# Substitutions in a minibinder against a Veillonella single-stranded DNA-binding protein

The target was the single-stranded DNA-binding protein of Veillonella sp.

Target sequence: MNEVYLMGNLTKDVEIRYTKTNKMVCTYTVACSERFIAGDGTEKEVTAFVNCVSWNYDAEKVVHGKKGNRIMLNGRINTRSYEDSNNNKHYVTEVITKNVVLDTFKSNSTGDFESFGNDNKSEEVPF

Starting binder sequence: NSEELEREERRLMYKFLRVIIEKKNAKSGVSEGETEKEIKKLEKKMKNMSNAEMFDVVVEISQQQ

A model of the two together, with the target as the first chain:
């Protein structure tokens, strides 16, 4: 079994390439943050940066992705290796997406921001 | 087509919802039966939400871990 679920934000605009056989490929990095209570009682945040690859149909879903956009995806971990000019073996780890949802609606929230008032403020705790 | 795309996006968000709630409730000792009831209730509420609203709900629930 090889399954991963990621949720986070794009660290940069999505990179787009096309193969010689016209297959669309998009590459991007997702910042995935977690919060925990440190040993001194303070809240800390750790961020993982995960390289992702989306092909064809999944690539079309993310092709307009911009830095900061929220994203959800599932996929599989892929590992590959290469040898450099010094014959040192290097490993690359990436997620090949199976399903992806890119949230582009937040990038245009200026008008909505004014219309909704303050009911989405962080000080209002829904839990 | 756009309807199929929207359906696949919603399917992924339902899967995220399920995984998040199952993980949360396993840590708290909540039974699988009660967990399934909670998931089904939320899925029913989300049925009438837009994809943007669903995305916000899933993110909000994930931050409660």
């Amino acid at each position: 079994m090889n399954e991963v679920y990621l949720m986070g934000n794009l660290t940069k605009d999505v990179e787009i390439r096309y193969t010689k056989t016209n297959k669309m490929v998009c590459t991007y990095t997702v910042a995935c943050s977690e919060r925990f209570i440190a040993g001194d009682g303070t809240e800390k945040e750790v961020t993982a940066f995960v390289n992702c690859v989306s092909w064809n149909y999944d690539a079309e879903k993310v092709v307009h992705g911009k830095k900061g956009n929220r994203i959800m995806l599932n996929g599989r971990i892929n590992t590959r290796s290469y040898e450099d000019s010094n014959n040192n073996k290097h490993y690359v780890t990436e997620v090949i997406t199976k399903n992806v949802v890119l949230d582009t609606f937040k990038s245009n929230s200026t008008g909505d921001f004014e219309s909704f008032g303050n009911d989405n403020k962080s000080e209002e705790v829904p839990f | 087509n756009s309807e199929e795309l929207e359906r696949e996006e919603r399917r992924l968000m339902y899967k995220f919802l399920r995984v998040i709630i199952e993980k949360k409730n396993a840590k708290s000792g909540v039974s699988e039966g009660e967990t399934e009831k909670e998931i089904k209730k939320l899925e029913k509420k989300m049925k009438n939400m837009s994809n943007a609203e669903m995305f916000d709900v899933v993110v909000e629930i994930s931050q409660q871990q």

All structures and binding outcomes described here were computed rather than measured.

## F16E + V58L

F16E + V58L was predicted to weaken the interaction with the target. The starting design therefore remained the reference, the best design so far, from which each new variant was made. Binder F16, on helix 1, had rested against target Y5, L6, M7, M72 and L73, and binder V58, on helix 3, against M72. The variant could not be placed reliably. Burying a charge in this largely nonpolar patch was a plausible cause, although F16E was not tested alone.

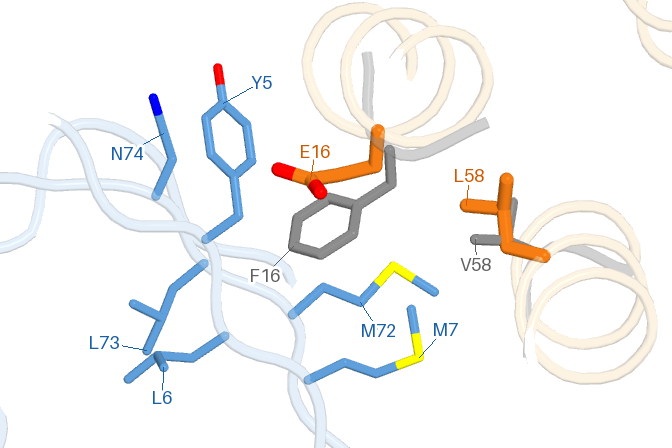
F16E + V58L overlaid on the earlier pose, with old side chains gray, new ones orange, and target Y5, L6, M7, M72, L73 and N74 blue. Each close-up shows one of several predicted models, with close polar atoms joined by dashes; the description keeps to bonds found in a majority of the models.

## L12A + D56Q

Judged against the reference, the L12A + D56Q variant's predicted hold was neither firmer nor looser, and it was set aside. Binder L12 had nestled among target strand residues M72, L73, N74, N99, V100 and V101. Binder D56 had formed salt bridges with target R70 and K106, close to the like-charged D103. The new pose was uncertain, and the contacts did not explain why so little was lost.

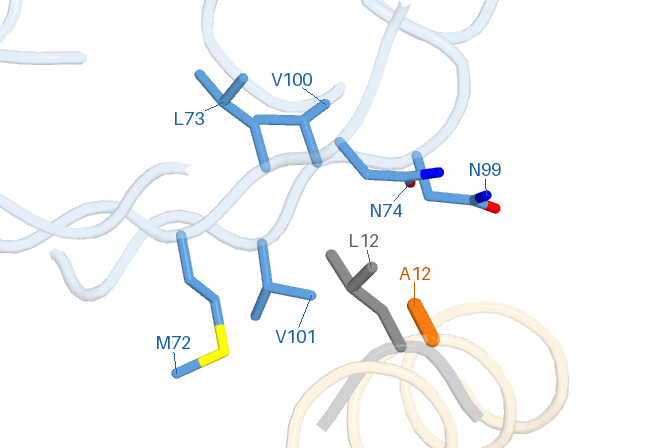
L12A beside target M72, L73, N74, N99, V100 and V101.

## E9L + L12E + F16Y + E60N

The modelled interaction between the target and the E9L + L12E + F16Y + E60N variant suffered. No dependable pose emerged. Binder E9 had touched target V101, while binder E60 had no steady partner. A charge at position 12 and a hydroxyl at 16 may have suited their nonpolar surroundings poorly, but the effects could not be separated.

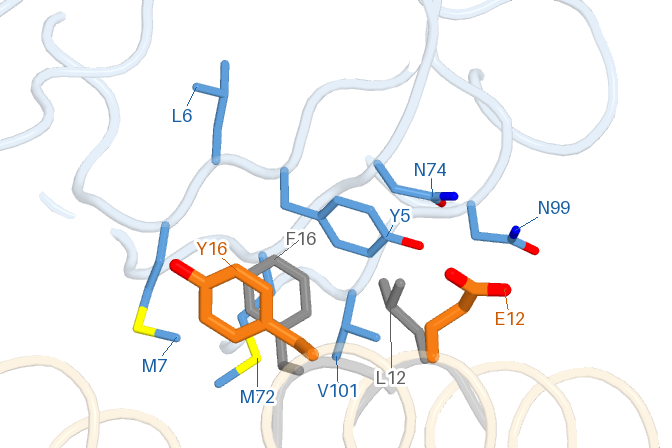
F16Y and L12E overlaid on the earlier pose, near target Y5, M7, M72, N74 and V101.

## V30I + D56E

Predicted binding after V30I + D56E was about the same, so the reference stood. Binder loop position 30 made no lasting contact in either form. Binder E56 lost the salt bridges to target R70 and K106 yet stayed near D103. Elsewhere, binder E8 lost its bridge to target K61, binder L12 traded V100 and V101 for Y5, and binder V59 reached R70. Gains may have offset losses.

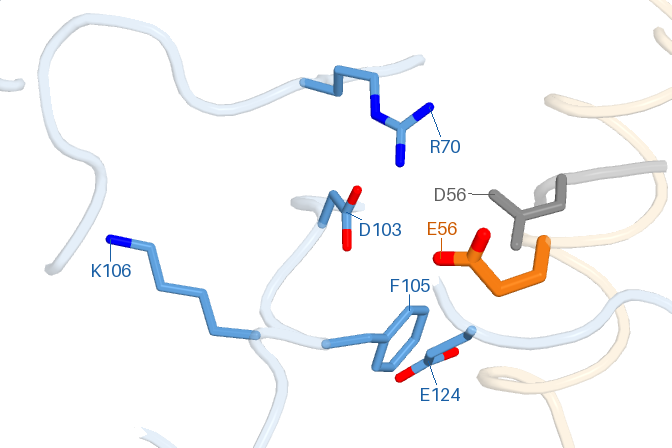
D56E with target R70, D103, F105 and K106.

## A52Y

Next to the reference, the A52Y variant was predicted to bind about equally well and was not retained. Binder A52 had only grazed target F105. Tyrosine could in principle stack against that ring, but the pose was too uncertain to show whether it did.

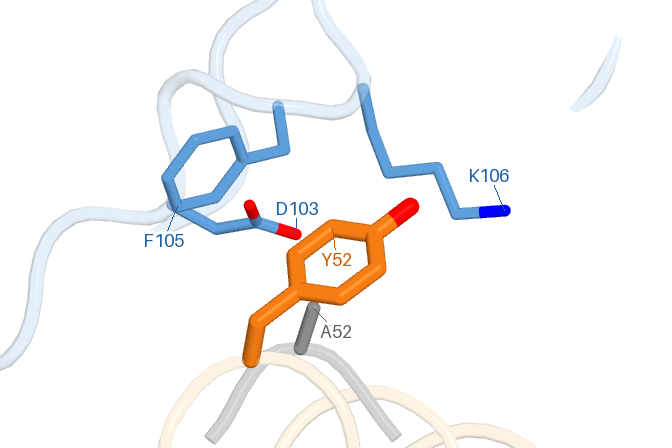
A52Y near target D103, F105 and K106.

## E9M + I20M + Q64L

Binding after E9M + I20M + Q64L was, by prediction, essentially unchanged. Binder M9 kept the contact with target V101 and added F105, while binder M13 gained target M72. Binder position 20 still only brushed target M7, and position 64 remained free. The added nonpolar contact brought no evident advantage, and the reference stayed.

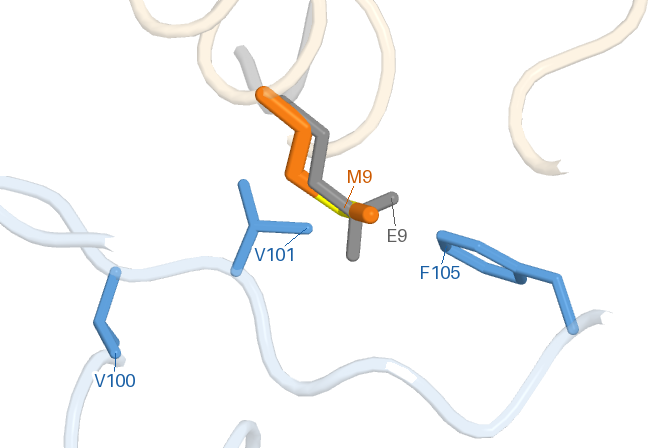
E9M beside target V100, V101 and F105.

## E8L + L12V + K15Q + V58W

The computed effect of E8L + L12V + K15Q + V58W was to weaken the interaction. The variant had no well-defined pose. Leucine could not reproduce binder E8's salt bridge with target K61, valine offered less reach than binder L12, and tryptophan may have crowded target M72. Binder K15, formerly against target Y5, changed too, so no single cause was established.

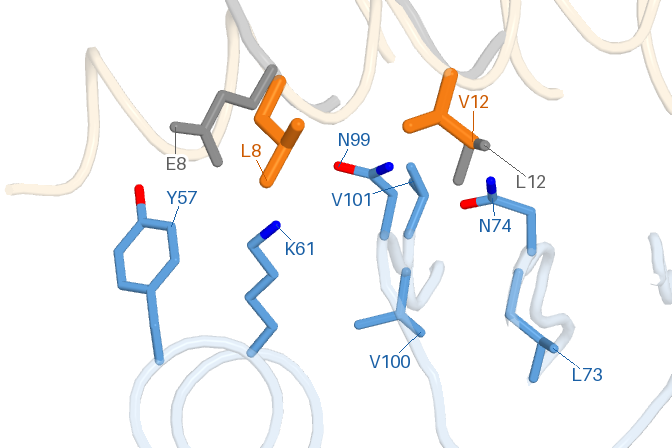
L12V and E8L overlaid on the earlier pose, with target Y57, K61, L73, N99 and V101.

## F16M

Judged against the reference, the F16M variant's predicted hold was firmer, and it became the new reference. Whereas binder F16 had spanned target Y5, L6, M7, M72 and L73, methionine lay against just Y5 and M72. Fewer contacts thus accompanied a better result. A flexible nonpolar chain perhaps fitted this strand surface more comfortably than a rigid ring.

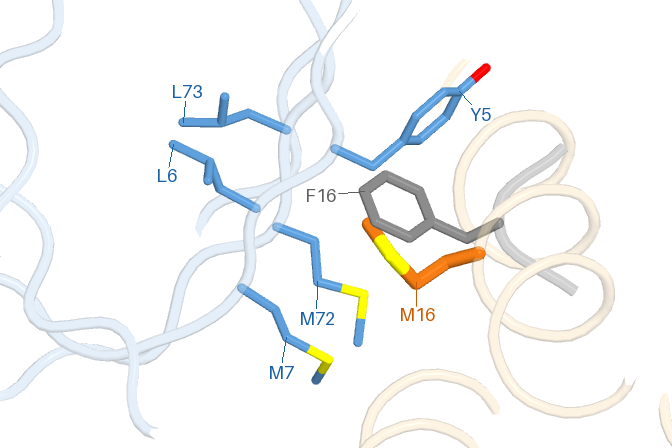
F16M against target Y5, L6, M7, M72 and L73.

## M16R + I61P

The modelled interaction with the M16R + I61P variant suffered severely, and its placement was unresolved. Arginine brought a charge to where binder M16 had met target Y5 and M72. Binder I61 had no regular target contact, but proline, lacking a backbone amide hydrogen, could have disrupted helix 3. Either substitution might have been responsible.

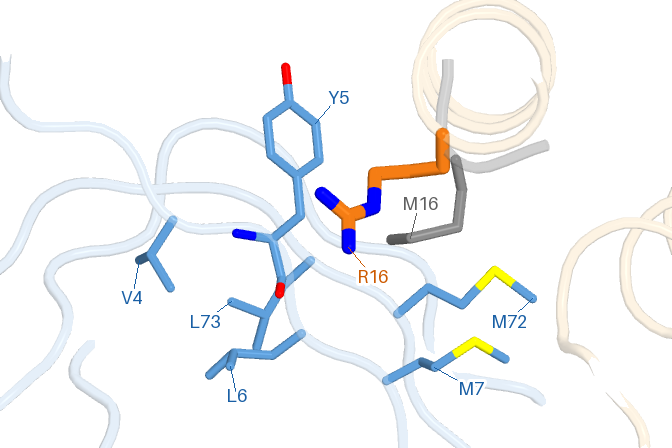
M16R overlaid on the earlier pose, near target Y5, L6, M7, M72 and L73.

## E4R + K15Q

Predicted binding after E4R + K15Q was stronger, and both substitutions were carried forward. Binder position 4, previously unengaged, now brushed target Y57, while binder Q15 touched target Y5 more lightly than lysine had. Binder E8 gained a backbone hydrogen bond to target N99. The benefit may have been indirect, and neither substitution could be credited alone.

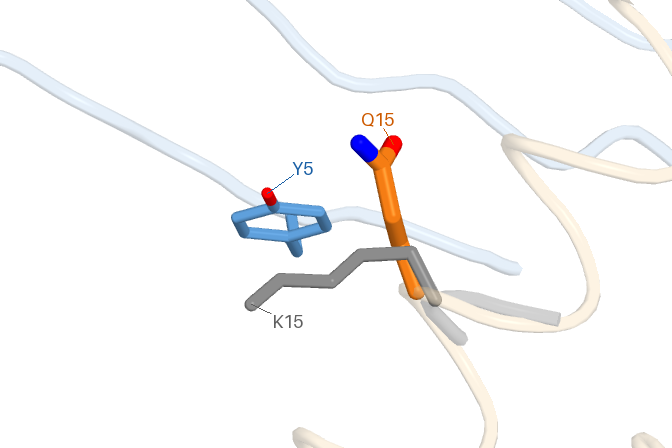
K15Q beside target Y5.

## E8L + N48R

Next to the reference, the E8L + N48R variant was predicted to bind far worse, and it found no convincing pose. Binder E8 had supplied the salt bridge to target K61 and the backbone hydrogen bond to N99, whereas binder N48, on helix 2, had no steady partner. Loss of the polar side chain at position 8 seemed the likelier explanation, though N48R could have contributed.

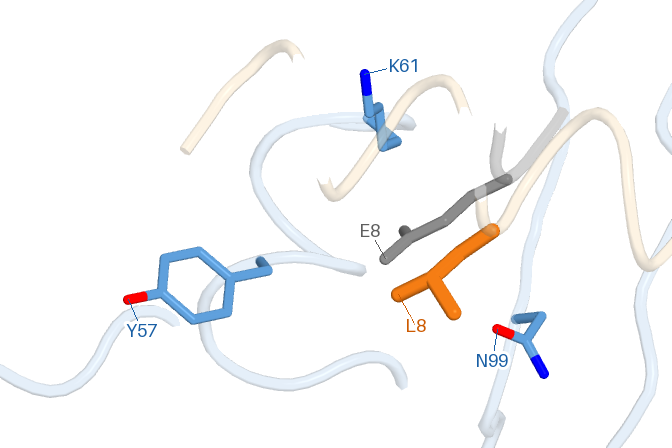
E8L with target Y57, K61 and N99.

## L12Y + V58H

Binding after L12Y + V58H was, in the calculation, greatly reduced. Binder L12 and V58 had both contacted target M72, with L12 also reaching L73, N74 and N99 through V101. Larger rings bearing polar groups may have been hard to bury there, but no trustworthy pose was available to check this.

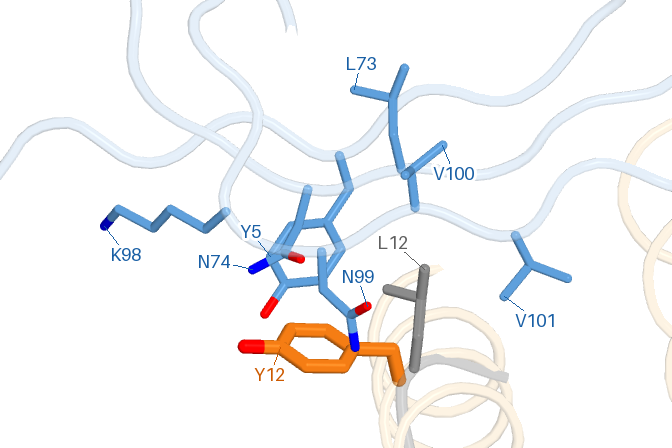
L12Y overlaid on the earlier pose, among target Y5, L73, N74, N99 and V101.

## A52G + Q65A

A52G + Q65A was predicted to strengthen the interaction, and the variant became the reference. Binder A52 had by now settled against target F105, which glycine only skimmed. At the binder's C terminus, alanine gave up Q65's contact with target R35. Meanwhile, binder M13 gained target M72. Trimming these side chains may have allowed better seating, although the contacts gave no clear explanation.

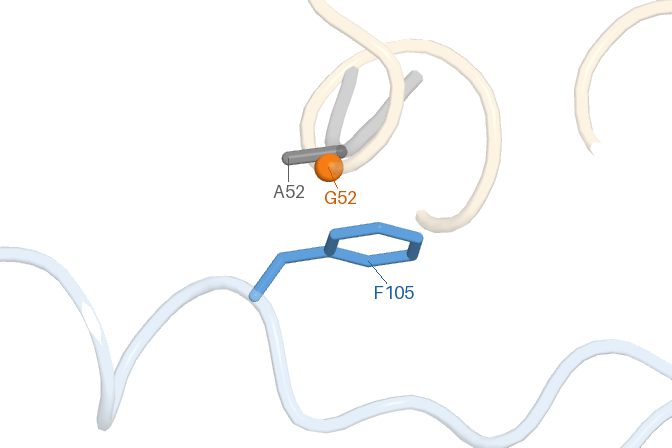
A52G next to target F105.

## N1S + S2R + E9Q + Q63K

Judged against the reference, the N1S + S2R + E9Q + Q63K variant's computed hold was firmer, and all four substitutions were kept. Binder S1 grazed target Y57, binder Q9 retained target V101 but not F105, and binder R2 and K63 had no steady partners.

Binder R4 now leaned on target Y57, and binder L5 made a backbone hydrogen bond to it. This closer engagement may have outweighed the contacts lost between binder L12 and target N74 and between binder M16 and target M7.

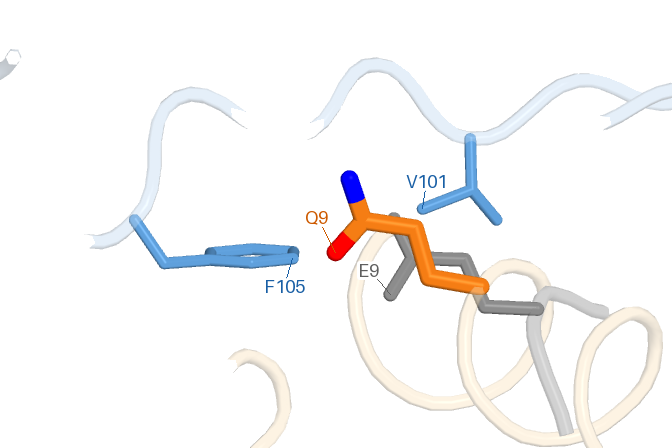
E9Q beside target V101 and F105.

## M16R + F55L + D56M + V58G

The predicted interaction with the M16R + F55L + D56M + V58G variant suffered greatly, leaving no reliable pose. Binder F55 had covered target R70, I71, M72, V101, D103 and F105. The substitutions removed that ring, binder D56's salt bridge to R70 and binder V58's packing against M72, while again placing a charge at position 16. Any of these changes could have mattered.

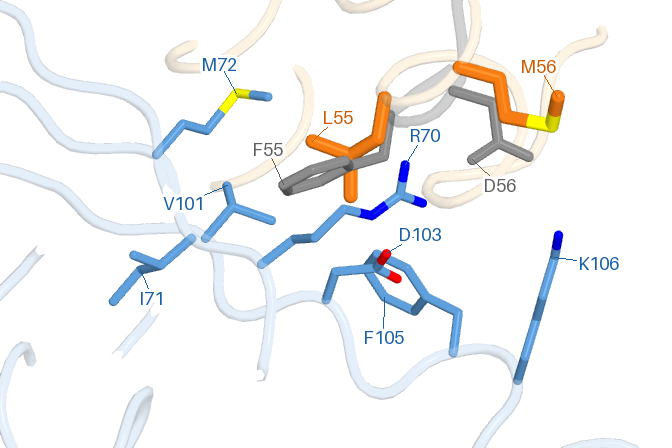
F55L and D56M overlaid on the earlier pose, with target R70, M72, V101, D103 and F105.

## E8D + Y14F + V58L

Modelled binding after E8D + Y14F + V58L was stronger, making this variant the reference. Binder D8 lost the salt bridge to target K61 but hydrogen-bonded to Y57 and kept the backbone bond to N99. Binder L58 stayed on target M72, and position 14 remained unengaged. Binder L12, M16 and V59 picked up target N74, M7 and R70, respectively. No substitution was isolated, but leucine's acceptance at 58 pointed to F16E as the first variant's liability.

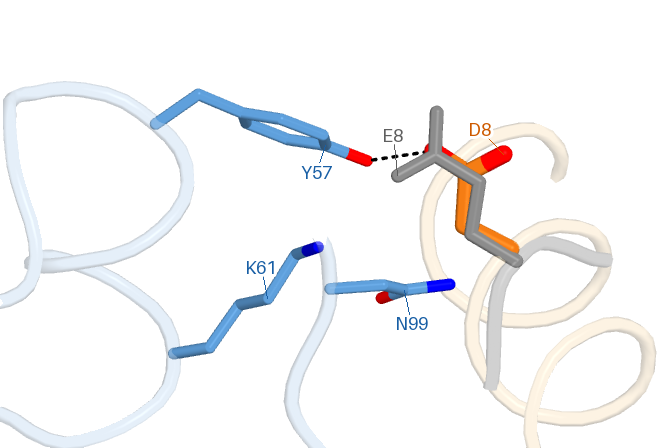
E8D with target Y57, K61 and N99.

## L5I + D8S + N51Q + D56G

Next to the reference, the L5I + D8S + N51Q + D56G variant was predicted to bind far worse, and its pose shifted. Binder position 5 left target K61 to graze R70, position 8 exchanged its hydrogen bonds to Y57 and N99 for one to D103, and position 51 left F105 to brush M7. Binder G56 made no salt bridges, and binder M16 lost target M7. Removing several peripheral anchors together probably let the binder slip.

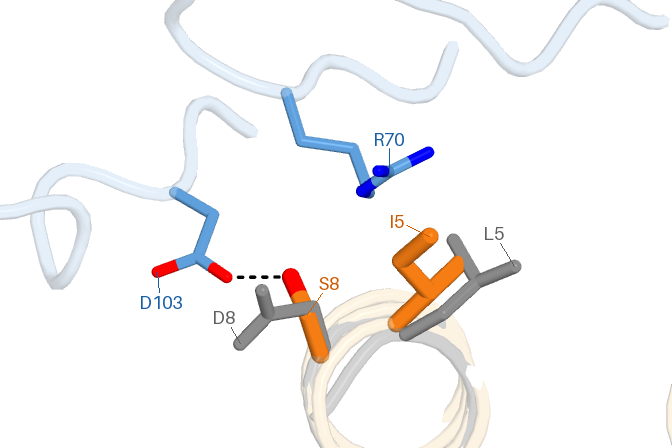
D8S and L5I near target R70 and D103, with the old binder overlaid on the new pose.

## G52V

Binding after G52V was, by prediction, reduced, so glycine stayed. Binder G52 had lightly touched target F105, whereas valine grazed R70. Size alone was a doubtful explanation, since tyrosine had been tolerated here in the starting design. Valine's branching next to the backbone, often awkward in a helix, may have mattered more.

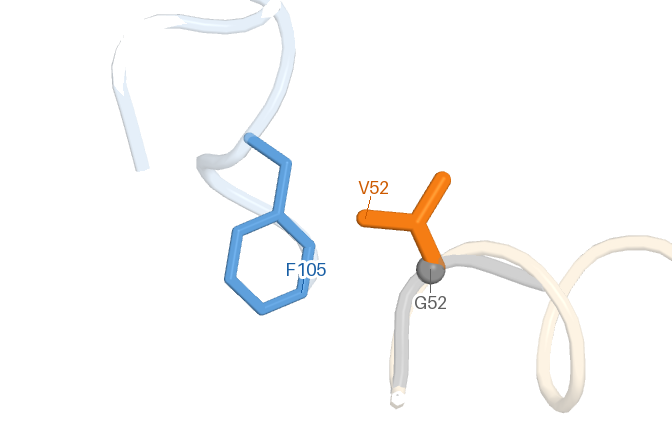
G52V near target F105, with the old binder overlaid on the new pose.

## L12F + I20V

L12F + I20V left the predicted interaction much as it was and was not adopted. Binder F12 kept target M72, L73, N74 and N99 but traded V100 and V101 for Y5, while binder V20 still only skimmed M7. Binder M13 moved from target M72 to V101, L5 reached target Y57, and Q15 hydrogen-bonded to target Y5, but D8 lost its bond to target N99. These exchanges apparently balanced.

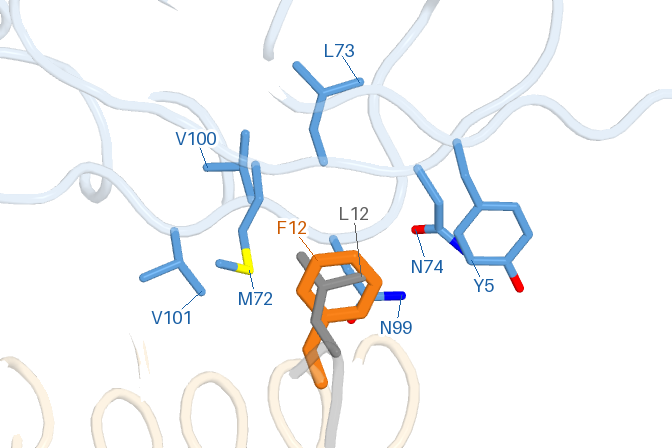
L12F among target Y5, M72, L73, N74, N99, V100 and V101.

## The final design and what the target wants

The best design was the reference established by E8D + Y14F + V58L, which also carried F16M, E4R + K15Q, A52G + Q65A and N1S + S2R + E9Q + Q63K. It was predicted to bind far better than the starting design, with a confidently modelled interface.

Final binder sequence: SRERLERDQRRLMFQMLRVIIEKKNAKSGVSEGETEKEIKKLEKKMKNMSNGEMFDVLVEISKQA

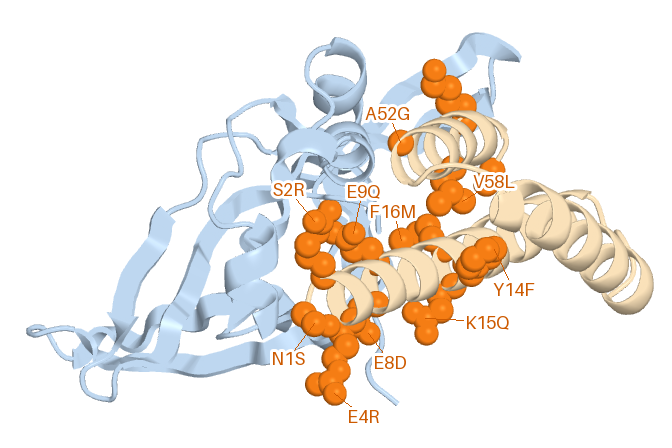
The final complex, with the target pale blue, the binder pale orange and side chains that differ from the start as orange spheres.

The predictions favored a nonpolar binder face centered on target M72 and extending to Y5, M7 and V101, carried by binder L12, M13, M16, F55 and L58. Methionine at 16 was the only improvement shown in isolation. Position 12 accepted leucine, phenylalanine or, with an uncertain pose, alanine, and position 58 accepted valine or leucine.

Around this core, the favored designs had an acidic residue at binder position 8, near target Y57 and N99, and glycine rather than valine at 52. Salt bridges joined binder K23 to target E34 and binder D56 to target R70 and K106, although glutamine and glutamate were tolerated at 56.

The predictions argued against charge at binder positions 12 and 16, tyrosine at either, leucine at 8, rings or glycine at 58, proline within helix 3, and removing several peripheral anchors at once. Each of these cautions was inferred from substitutions made in combination.